Interviewer: An asparagine in a loop between helices marks this site on Repressor protein CI, where an antibody Fv is modelled.

The target is: MPSLGNKEVMAKNIKYYMKKFNLNATSLAAELDFKYSTVLDWLKANTYPRIDKIEMMANYFGVEKSDLVEDKKSKIENQDISIMVDDLMNNLNSTQTLMYKGEPMDEVTKELVRASIEQAARIAMARHKESKLDN

The starting design is: VH: EVQLQQSGPELVKPGASVKISCKASGYIKYSLLFNWMKQSPEKSLEWIGEISTSSGGSTDNQKFKAKATLTVDKSSSTAYMQLKSLTSEDSAVYYCARLASRYWGQGTSVTVSS VL: DIVLTQSPASLAVSLGQRATISCRASESLIEDGNSYFQWYQQKPGQPPKVLIYAADILQSGVPARFSGSGSGTDFSLNIHPVEEDDIAMYFCQQRVKPPYTFGGGTKLEIK

Predicted starting complex, target first:
Amino acid sequence: MPSLGNKEVMAKNIKYYMKKFNLNATSLAAELDFKYSTVLDWLKANTYPRIDKIEMMANYFGVEKSDLVEDKKSKIENQDISIMVDDLMNNLNSTQTLMYKGEPMDEVTKELVRASIEQAARIAMARHKESKLDN
Amino acid sequence: EVQLQQSGPELVKPGASVKISCKASGYIKYSLLFNWMKQSPEKSLEWIGEISTSSGGSTDNQKFKAKATLTVDKSSSTAYMQLKSLTSEDSAVYYCARLASRYWGQGTSVTVSS
Amino acid sequence: DIVLTQSPASLAVSLGQRATISCRASESLIEDGNSYFQWYQQKPGQPPKVLIYAADILQSGVPARFSGSGSGTDFSLNIHPVEEDDIAMYFCQQRVKPPYTFGGGTKLEIK
Repeated sequence: MPSLGNKEVMAKNIKYYMKKFNLNATSLAAELDFKYSTVLDWLKANTYPRIDKIEMMANYFGVEKSDLVEDKKSKIENQDISIMVDDLMNNLNSTQTLMYKGEPMDEVTKELVRASIEQAARIAMARHKESKLDN
Repeated sequence: EVQLQQSGPELVKPGASVKISCKASGYIKYSLLFNWMKQSPEKSLEWIGEISTSSGGSTDNQKFKAKATLTVDKSSSTAYMQLKSLTSEDSAVYYCARLASRYWGQGTSVTVSS
Repeated sequence: DIVLTQSPASLAVSLGQRATISCRASESLIEDGNSYFQWYQQKPGQPPKVLIYAADILQSGVPARFSGSGSGTDFSLNIHPVEEDDIAMYFCQQRVKPPYTFGGGTKLEIK
């Protein structure tokens, strides 16, 4: 509960994704039909968006609601390869065309790659833990 | 991949009107805003305006306010641009775009000739 | 309206060399520490495609030989090494406030 509903964490996360999409408050408001003053209040951490607004932003940015709600600092700590895997998985879940050696991937191939990466990440994490115990 | 499909090319006479459509499909349903651009034969690009499929509200470039009227059909995710009182200076390729201009339609060529 | 002055209008570069395109804004494009500025590539017969957003961030799927730099009013697109696939028109655009104006364009050719 303390990390959920934190206005400062929400403001920071919204700003982070606005930067990735090159949106200012005016253009975010226009893209999702929000009131400009409401967006400003969220960015100043004066108010907290309702769950339906969080979902609209999450869907627009191609992320989960938790990516807006939770502290990204806490989520990023102690994770280097998993950050790269999460970024790749977000790209595979988006509507964006992904290229491999100059060829676009169809949706079936994207899903197969997604599943393979998830499995490889689990194996790598398990082997890393075993490696530490052996050393 | 998200598609923006525009209506086909138009050959029209001076003084006429034309209505260009742009239909969105796929995952871009989370963007509510259509943008419109004009590309003249010399290749310069101009932003005409944007319109929300939710509210029908628009922000228009003042230069085009008398020339272009933007409308939407929310139920079909289709935006329209009507160009009126056409002159040869209106001959151009017109584009729609969504998601802060990251996805563009294929363009609609409008040729105004007598 | 914010005026974007793009130069040169035309540029011919040898394969493997560096191409540099500049764009100057009539007023600052910074808001809250971010630059609201994009570069587009338009190949013949195609709509424009975003290459770079926020002045210096590559759009997904764009080769690393493209780079953007600059802040405020002065921006550059750099292509190195130039390949035949890079023959296109290039446009800058500001997105800080409506109307979202474009530069006049730069035609890149291989000499």

How should we read the results?

Designer: Every structure and outcome here is computed, and no binding has been measured. H: and L: mark the antibody's heavy and light chains, each numbered sequentially. Target residues have no prefix.

Interviewer: What do H:Y27H and H:L99H do?

Designer: H:Y27 has no stable contact, while H:L99, in CDR-H3, rests against Y60. The pair gives a predicted gain and becomes the working design. H:H27 hydrogen-bonds to N59, and H:H99 stays against Y60. Histidine's polar ring may suit both places, but neither substitution can be credited alone.

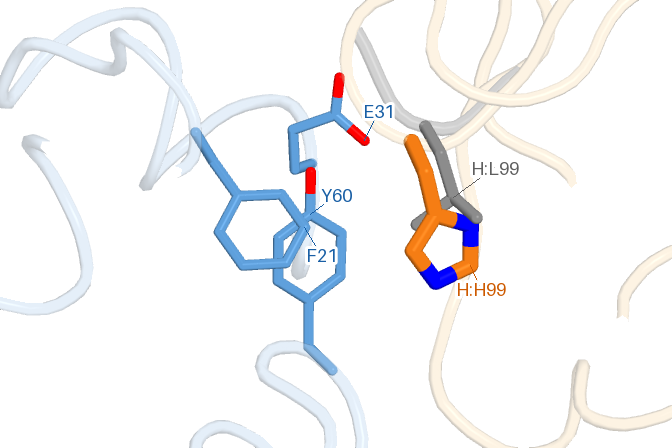
H:L99H, old side chain gray and new orange, with target residues F21, E31 and Y60 in blue. Here and below, any dashes link polar atoms that lie close in one sampled model; only those that persist from model to model count as bonds in the text.

Interviewer: And H:S55R with L:A54S?

Designer: H:S55 grazes D33; L:A54 touches K19 and bonds to N22 through its backbone. The prediction hardly moves, so neither is kept. The new serine hydrogen-bonds to N22 and K19's backbone, but the arginine finds no steady partner. Bonds lost elsewhere may offset the additions.

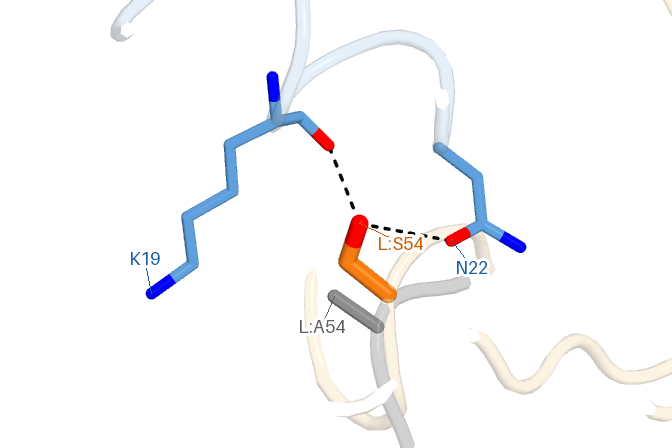
L:A54S with K19 and N22.

Interviewer: What about H:S52N and H:R102Y?

Designer: H:S52 brushes D33, while H:R102 lies against F21 and bonds to the backbones of K20 and F21. This is a predicted gain, and both carry forward. H:N52 only skims A30. H:Y102 meets F21, as now does H:H99, which also bonds to Y60's backbone. Aromatic packing around F21 may explain the pair's benefit.

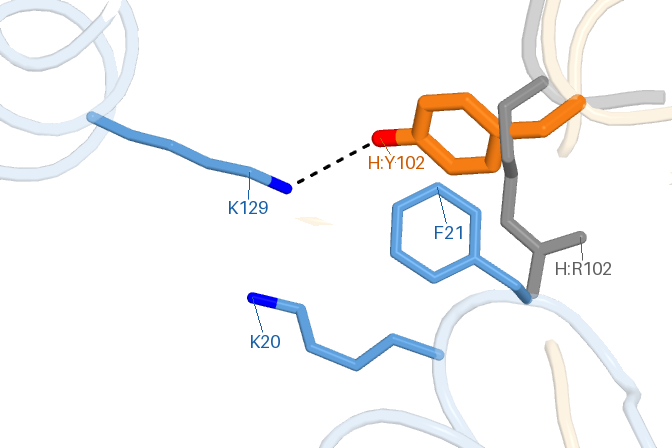
H:R102Y with K20, F21 and K129, the old binder overlaid on the new pose.

Interviewer: How does H:I28V fare?

Designer: This CDR-H1 isoleucine makes no lasting contact. The trial is predicted to be neutral, and the working design stands. Valine just reaches N59, probably too lightly to matter.

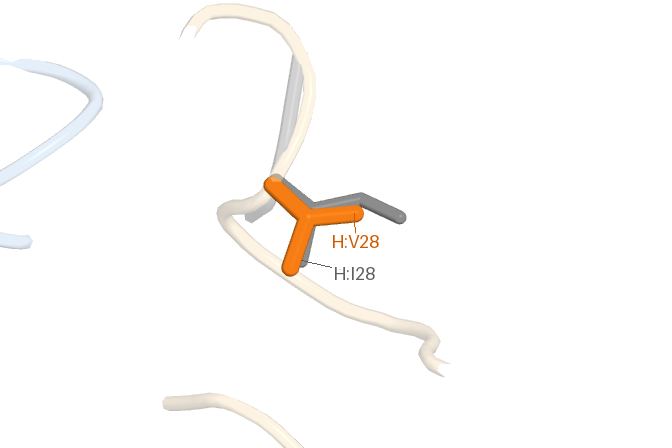
H:I28V, with no target residue near enough to draw.

Interviewer: And L:S60E?

Designer: L:S60, in CDR-L2, has no steady target partner. Little change is predicted, so serine stays. Glutamate finds no partner either, which likely leaves its charge unused.

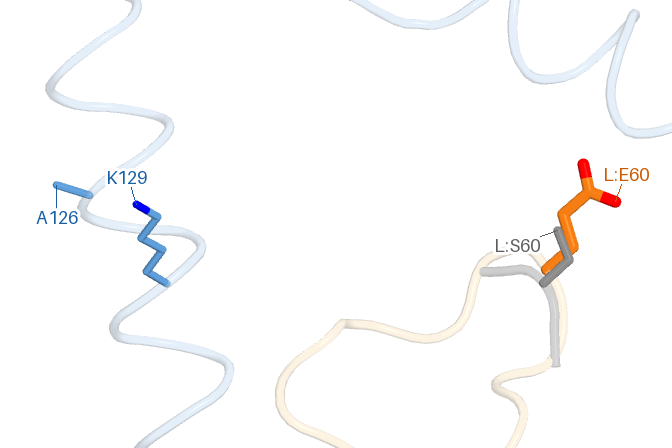
L:S60E with A126 and K129.

Interviewer: What happens with H:H99G?

Designer: The histidine touches F21 and Y60 and bonds to Y60's backbone. A large predicted loss follows, and histidine stays. The complex cannot be placed reliably, so the new contacts are unknown. Glycine plausibly leaves a gap beside the aromatic rings and loosens the loop.

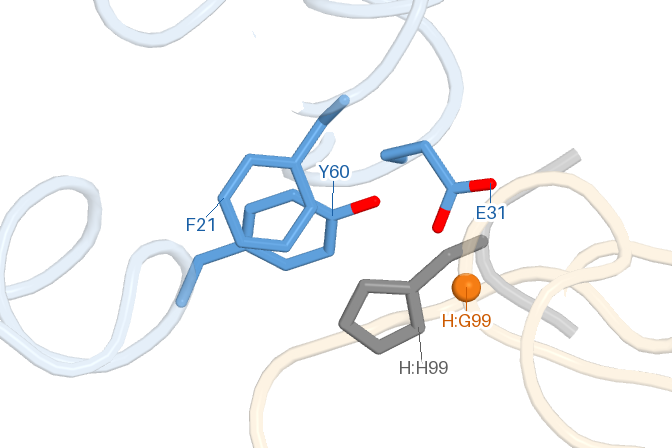
H:H99G with F21, E31 and Y60.

Interviewer: And H:Y102F with L:Y53G?

Designer: H:Y102 contacts F21, and the framework residue L:Y53 lies against K19 and K20. The pair is dropped after a predicted loss. Phenylalanine still meets F21, but glycine loses both lysines. Losing a ring against their long side chains is a likely cause, though H:Y102's hydroxyl could also matter.

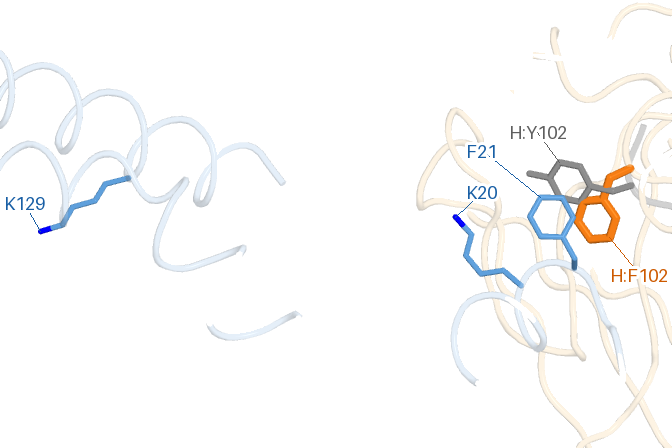
H:Y102F with K20, F21 and K129.

Interviewer: What of L:I30L and L:Y36F, both in CDR-L1?

Designer: L:I30 has no regular contact; L:Y36 rests on L23 and N24. They bring a predicted loss and are set aside. Leucine remains unengaged, while phenylalanine keeps those neighbors and adds N22. The contacts don't explain the result.

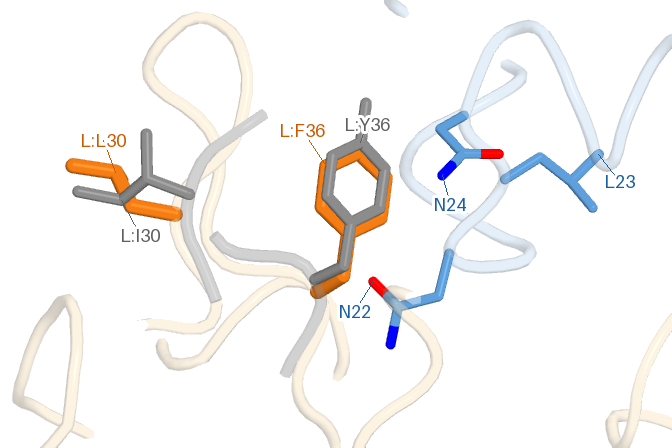
L:Y36F and L:I30L with N22, L23 and N24.

Interviewer: How about H:S31D?

Designer: This CDR-H1 serine hydrogen-bonds to E31 and touches Y60. The predicted loss is large, so serine remains. Aspartate still reaches Y60, but puts a negative charge beside E31, probably trading a hydrogen bond for repulsion.

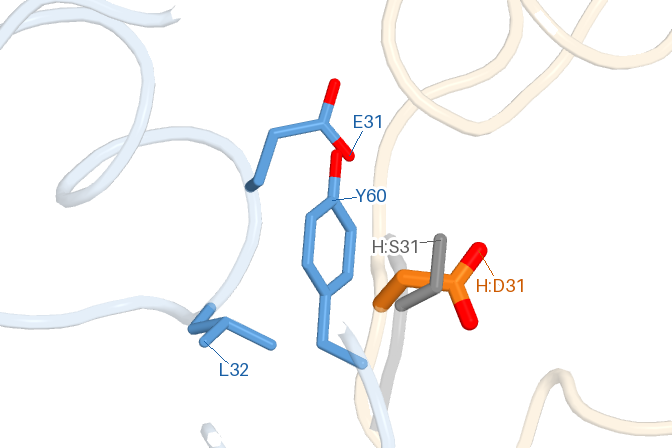
H:S31D with E31, L32 and Y60.

Interviewer: And H:K29S with H:H99N?

Designer: H:K29 skims N59, while H:H99 engages F21 and Y60. Neither substitution survives, given a large predicted loss. Serine still skims N59, and asparagine preserves histidine's contacts, including the hydrogen bond, so the cause is unclear. Together with the glycine result, it suggests the ring itself may matter.

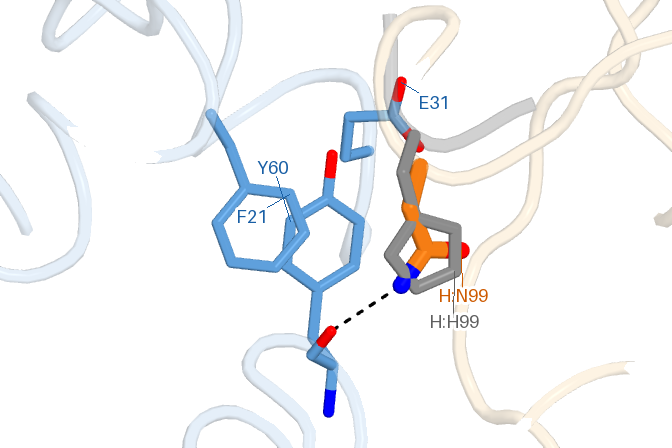
H:H99N with F21, E31 and Y60.

Interviewer: What does L:N34V do?

Designer: L:N34, in CDR-L1, makes only glancing contact with K19. Valine yields a predicted gain and joins the working design. It settles against K19, while L:D32 forms a salt bridge with K15, although L:Q38 loses its hydrogen bond to N22. A nonpolar side chain probably suits lysine's hydrocarbon stem and may position the loop for that bridge.

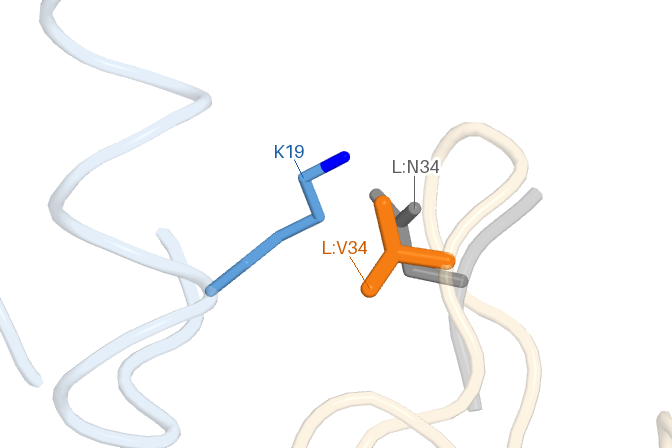
L:N34V with K19.

Interviewer: And L:Q38L with L:Y53F?

Designer: L:Q38 sits against N22, and L:Y53 against K19 and K20. The result is a large predicted loss, so both originals stay. The replacements keep those contacts, though L:R95 leaves N22. Both remove polar groups, and leucine may be a poor neighbor for N22's amide, but their effects cannot be separated.

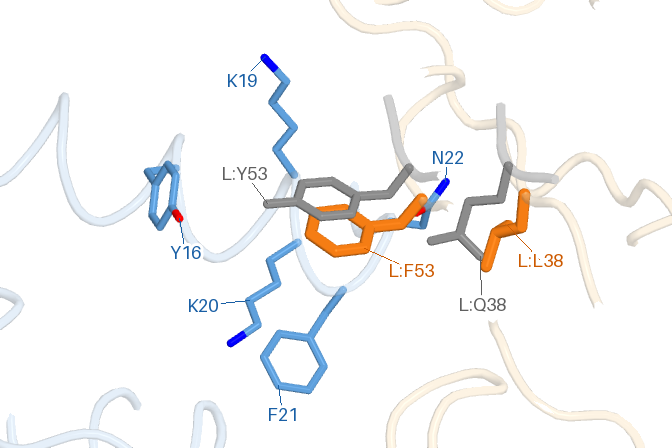
L:Y53F and L:Q38L with K19, K20, F21 and N22.

Interviewer: What comes of H:A100T and L:Y53H?

Designer: H:A100 lightly touches F21, L23, E31 and Y60; L:Y53 lies along K19 and K20. A large loss is predicted, and the pair is discarded. Threonine bonds to F21's backbone, and histidine to those of K19 and K20. However, the K15 salt bridge, L:R95's contact with N22 and L:Y100's hydrogen bond to S27 disappear. The new bonds may come at the expense of the wider fit.

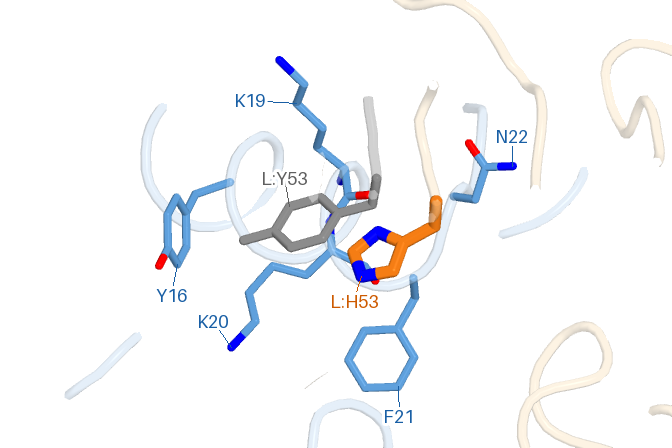
L:Y53H with K19, K20, F21 and N22.

Interviewer: And H:Y30V with L:V96P?

Designer: H:Y30 leans on M56 and N59, and L:V96's backbone bonds to N24. The trial ends in a large predicted loss, leaving the working design unchanged. Those contacts persist and H:V30 adds Y60, yet the same light-chain links to K15, N22 and S27 vanish. The smaller valine or rigid proline might shift the binder.

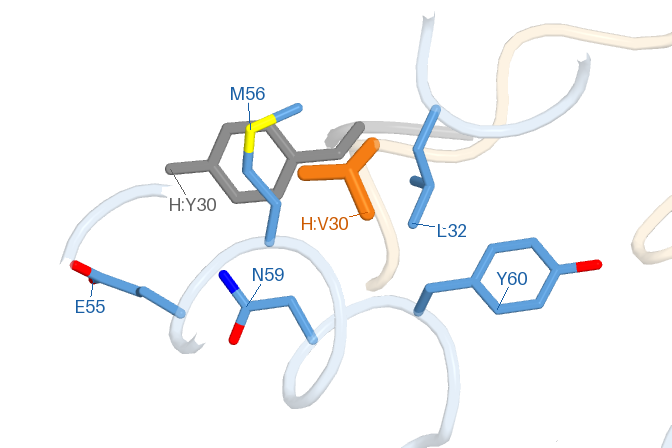
H:Y30V with M56, N59 and Y60.

Interviewer: How does H:S31M fare?

Designer: Serine bonds to E31 and sits against Y60. Replacing it causes a large predicted loss, so it stays. Methionine touches Y60 but loses the bond, and H:Y102 parts from F21. Taken with aspartate, this suggests the position needs a small hydrogen-bond donor.

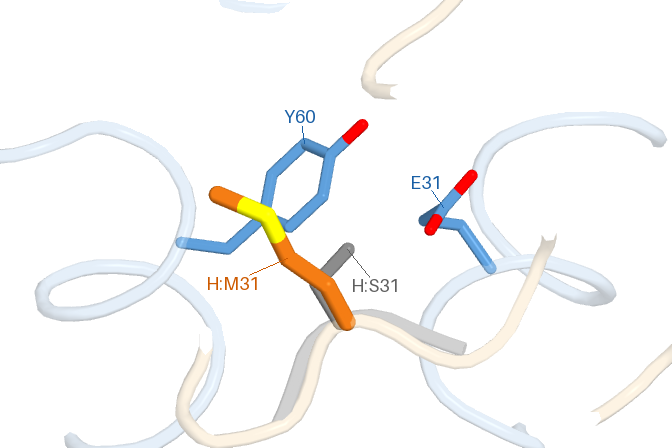
H:S31M with E31 and Y60.

Interviewer: What about L:Y36F with L:R95L?

Designer: L:Y36 now spans N22, L23 and N24, and L:R95, in CDR-L3, touches N22. A large predicted loss rules the pair out. Both replacements keep their neighbors, but the K15 bridge and S27 bond go. Polar groups may help organize this region. L:Y36F appears in both this and an earlier loss, though never alone.

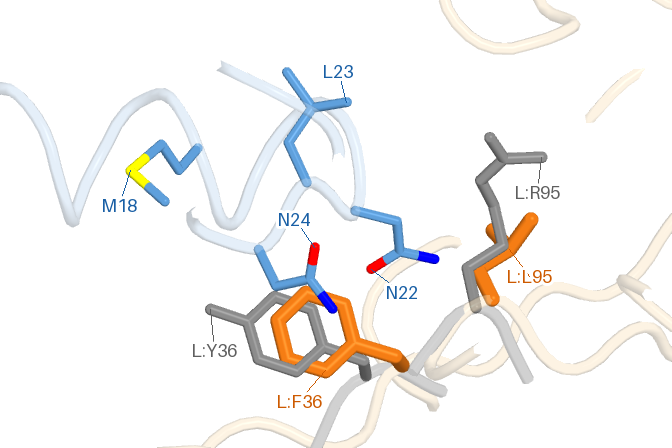
L:Y36F and L:R95L with M18, N22, L23 and N24.

Interviewer: Which design is best overall?

Designer: The one carrying H:Y27H, H:S52N, H:L99H, H:R102Y and L:N34V, a large predicted gain over the start, with a confidently modelled interface.

Its sequence is: VH: EVQLQQSGPELVKPGASVKISCKASGHIKYSLLFNWMKQSPEKSLEWIGEINTSSGGSTDNQKFKAKATLTVDKSSSTAYMQLKSLTSEDSAVYYCARHASYYWGQGTSVTVSS VL: DIVLTQSPASLAVSLGQRATISCRASESLIEDGVSYFQWYQQKPGQPPKVLIYAADILQSGVPARFSGSGSGTDFSLNIHPVEEDDIAMYFCQQRVKPPYTFGGGTKLEIK

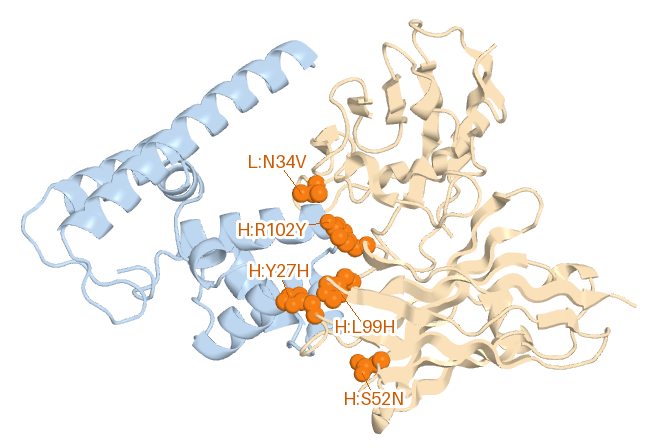
The final complex, target pale blue and binder pale orange, with side chains that differ from the start as orange spheres.

Interviewer: So what does this target want from a binder?

Designer: On the heavy chain, the predictions favor rings against its aromatic patch: H:H99 at F21 and Y60, probably supported by H:Y102 at F21 and H:Y30 at M56 and N59. Beside E31 they favor the small donor H:S31, with H:L32 making a backbone bond.

On the light chain, they favor nonpolar L:V34 against K19, with acidic L:D32 reaching K15. Paired substitutions suggest, less firmly, keeping L:Y53 along the lysines and polar L:Y36, L:Q38 and L:R95 around N22.

They disfavor negative charge or bulk at H:31, glycine at H:99, and stripping polar groups from around the N22 loop.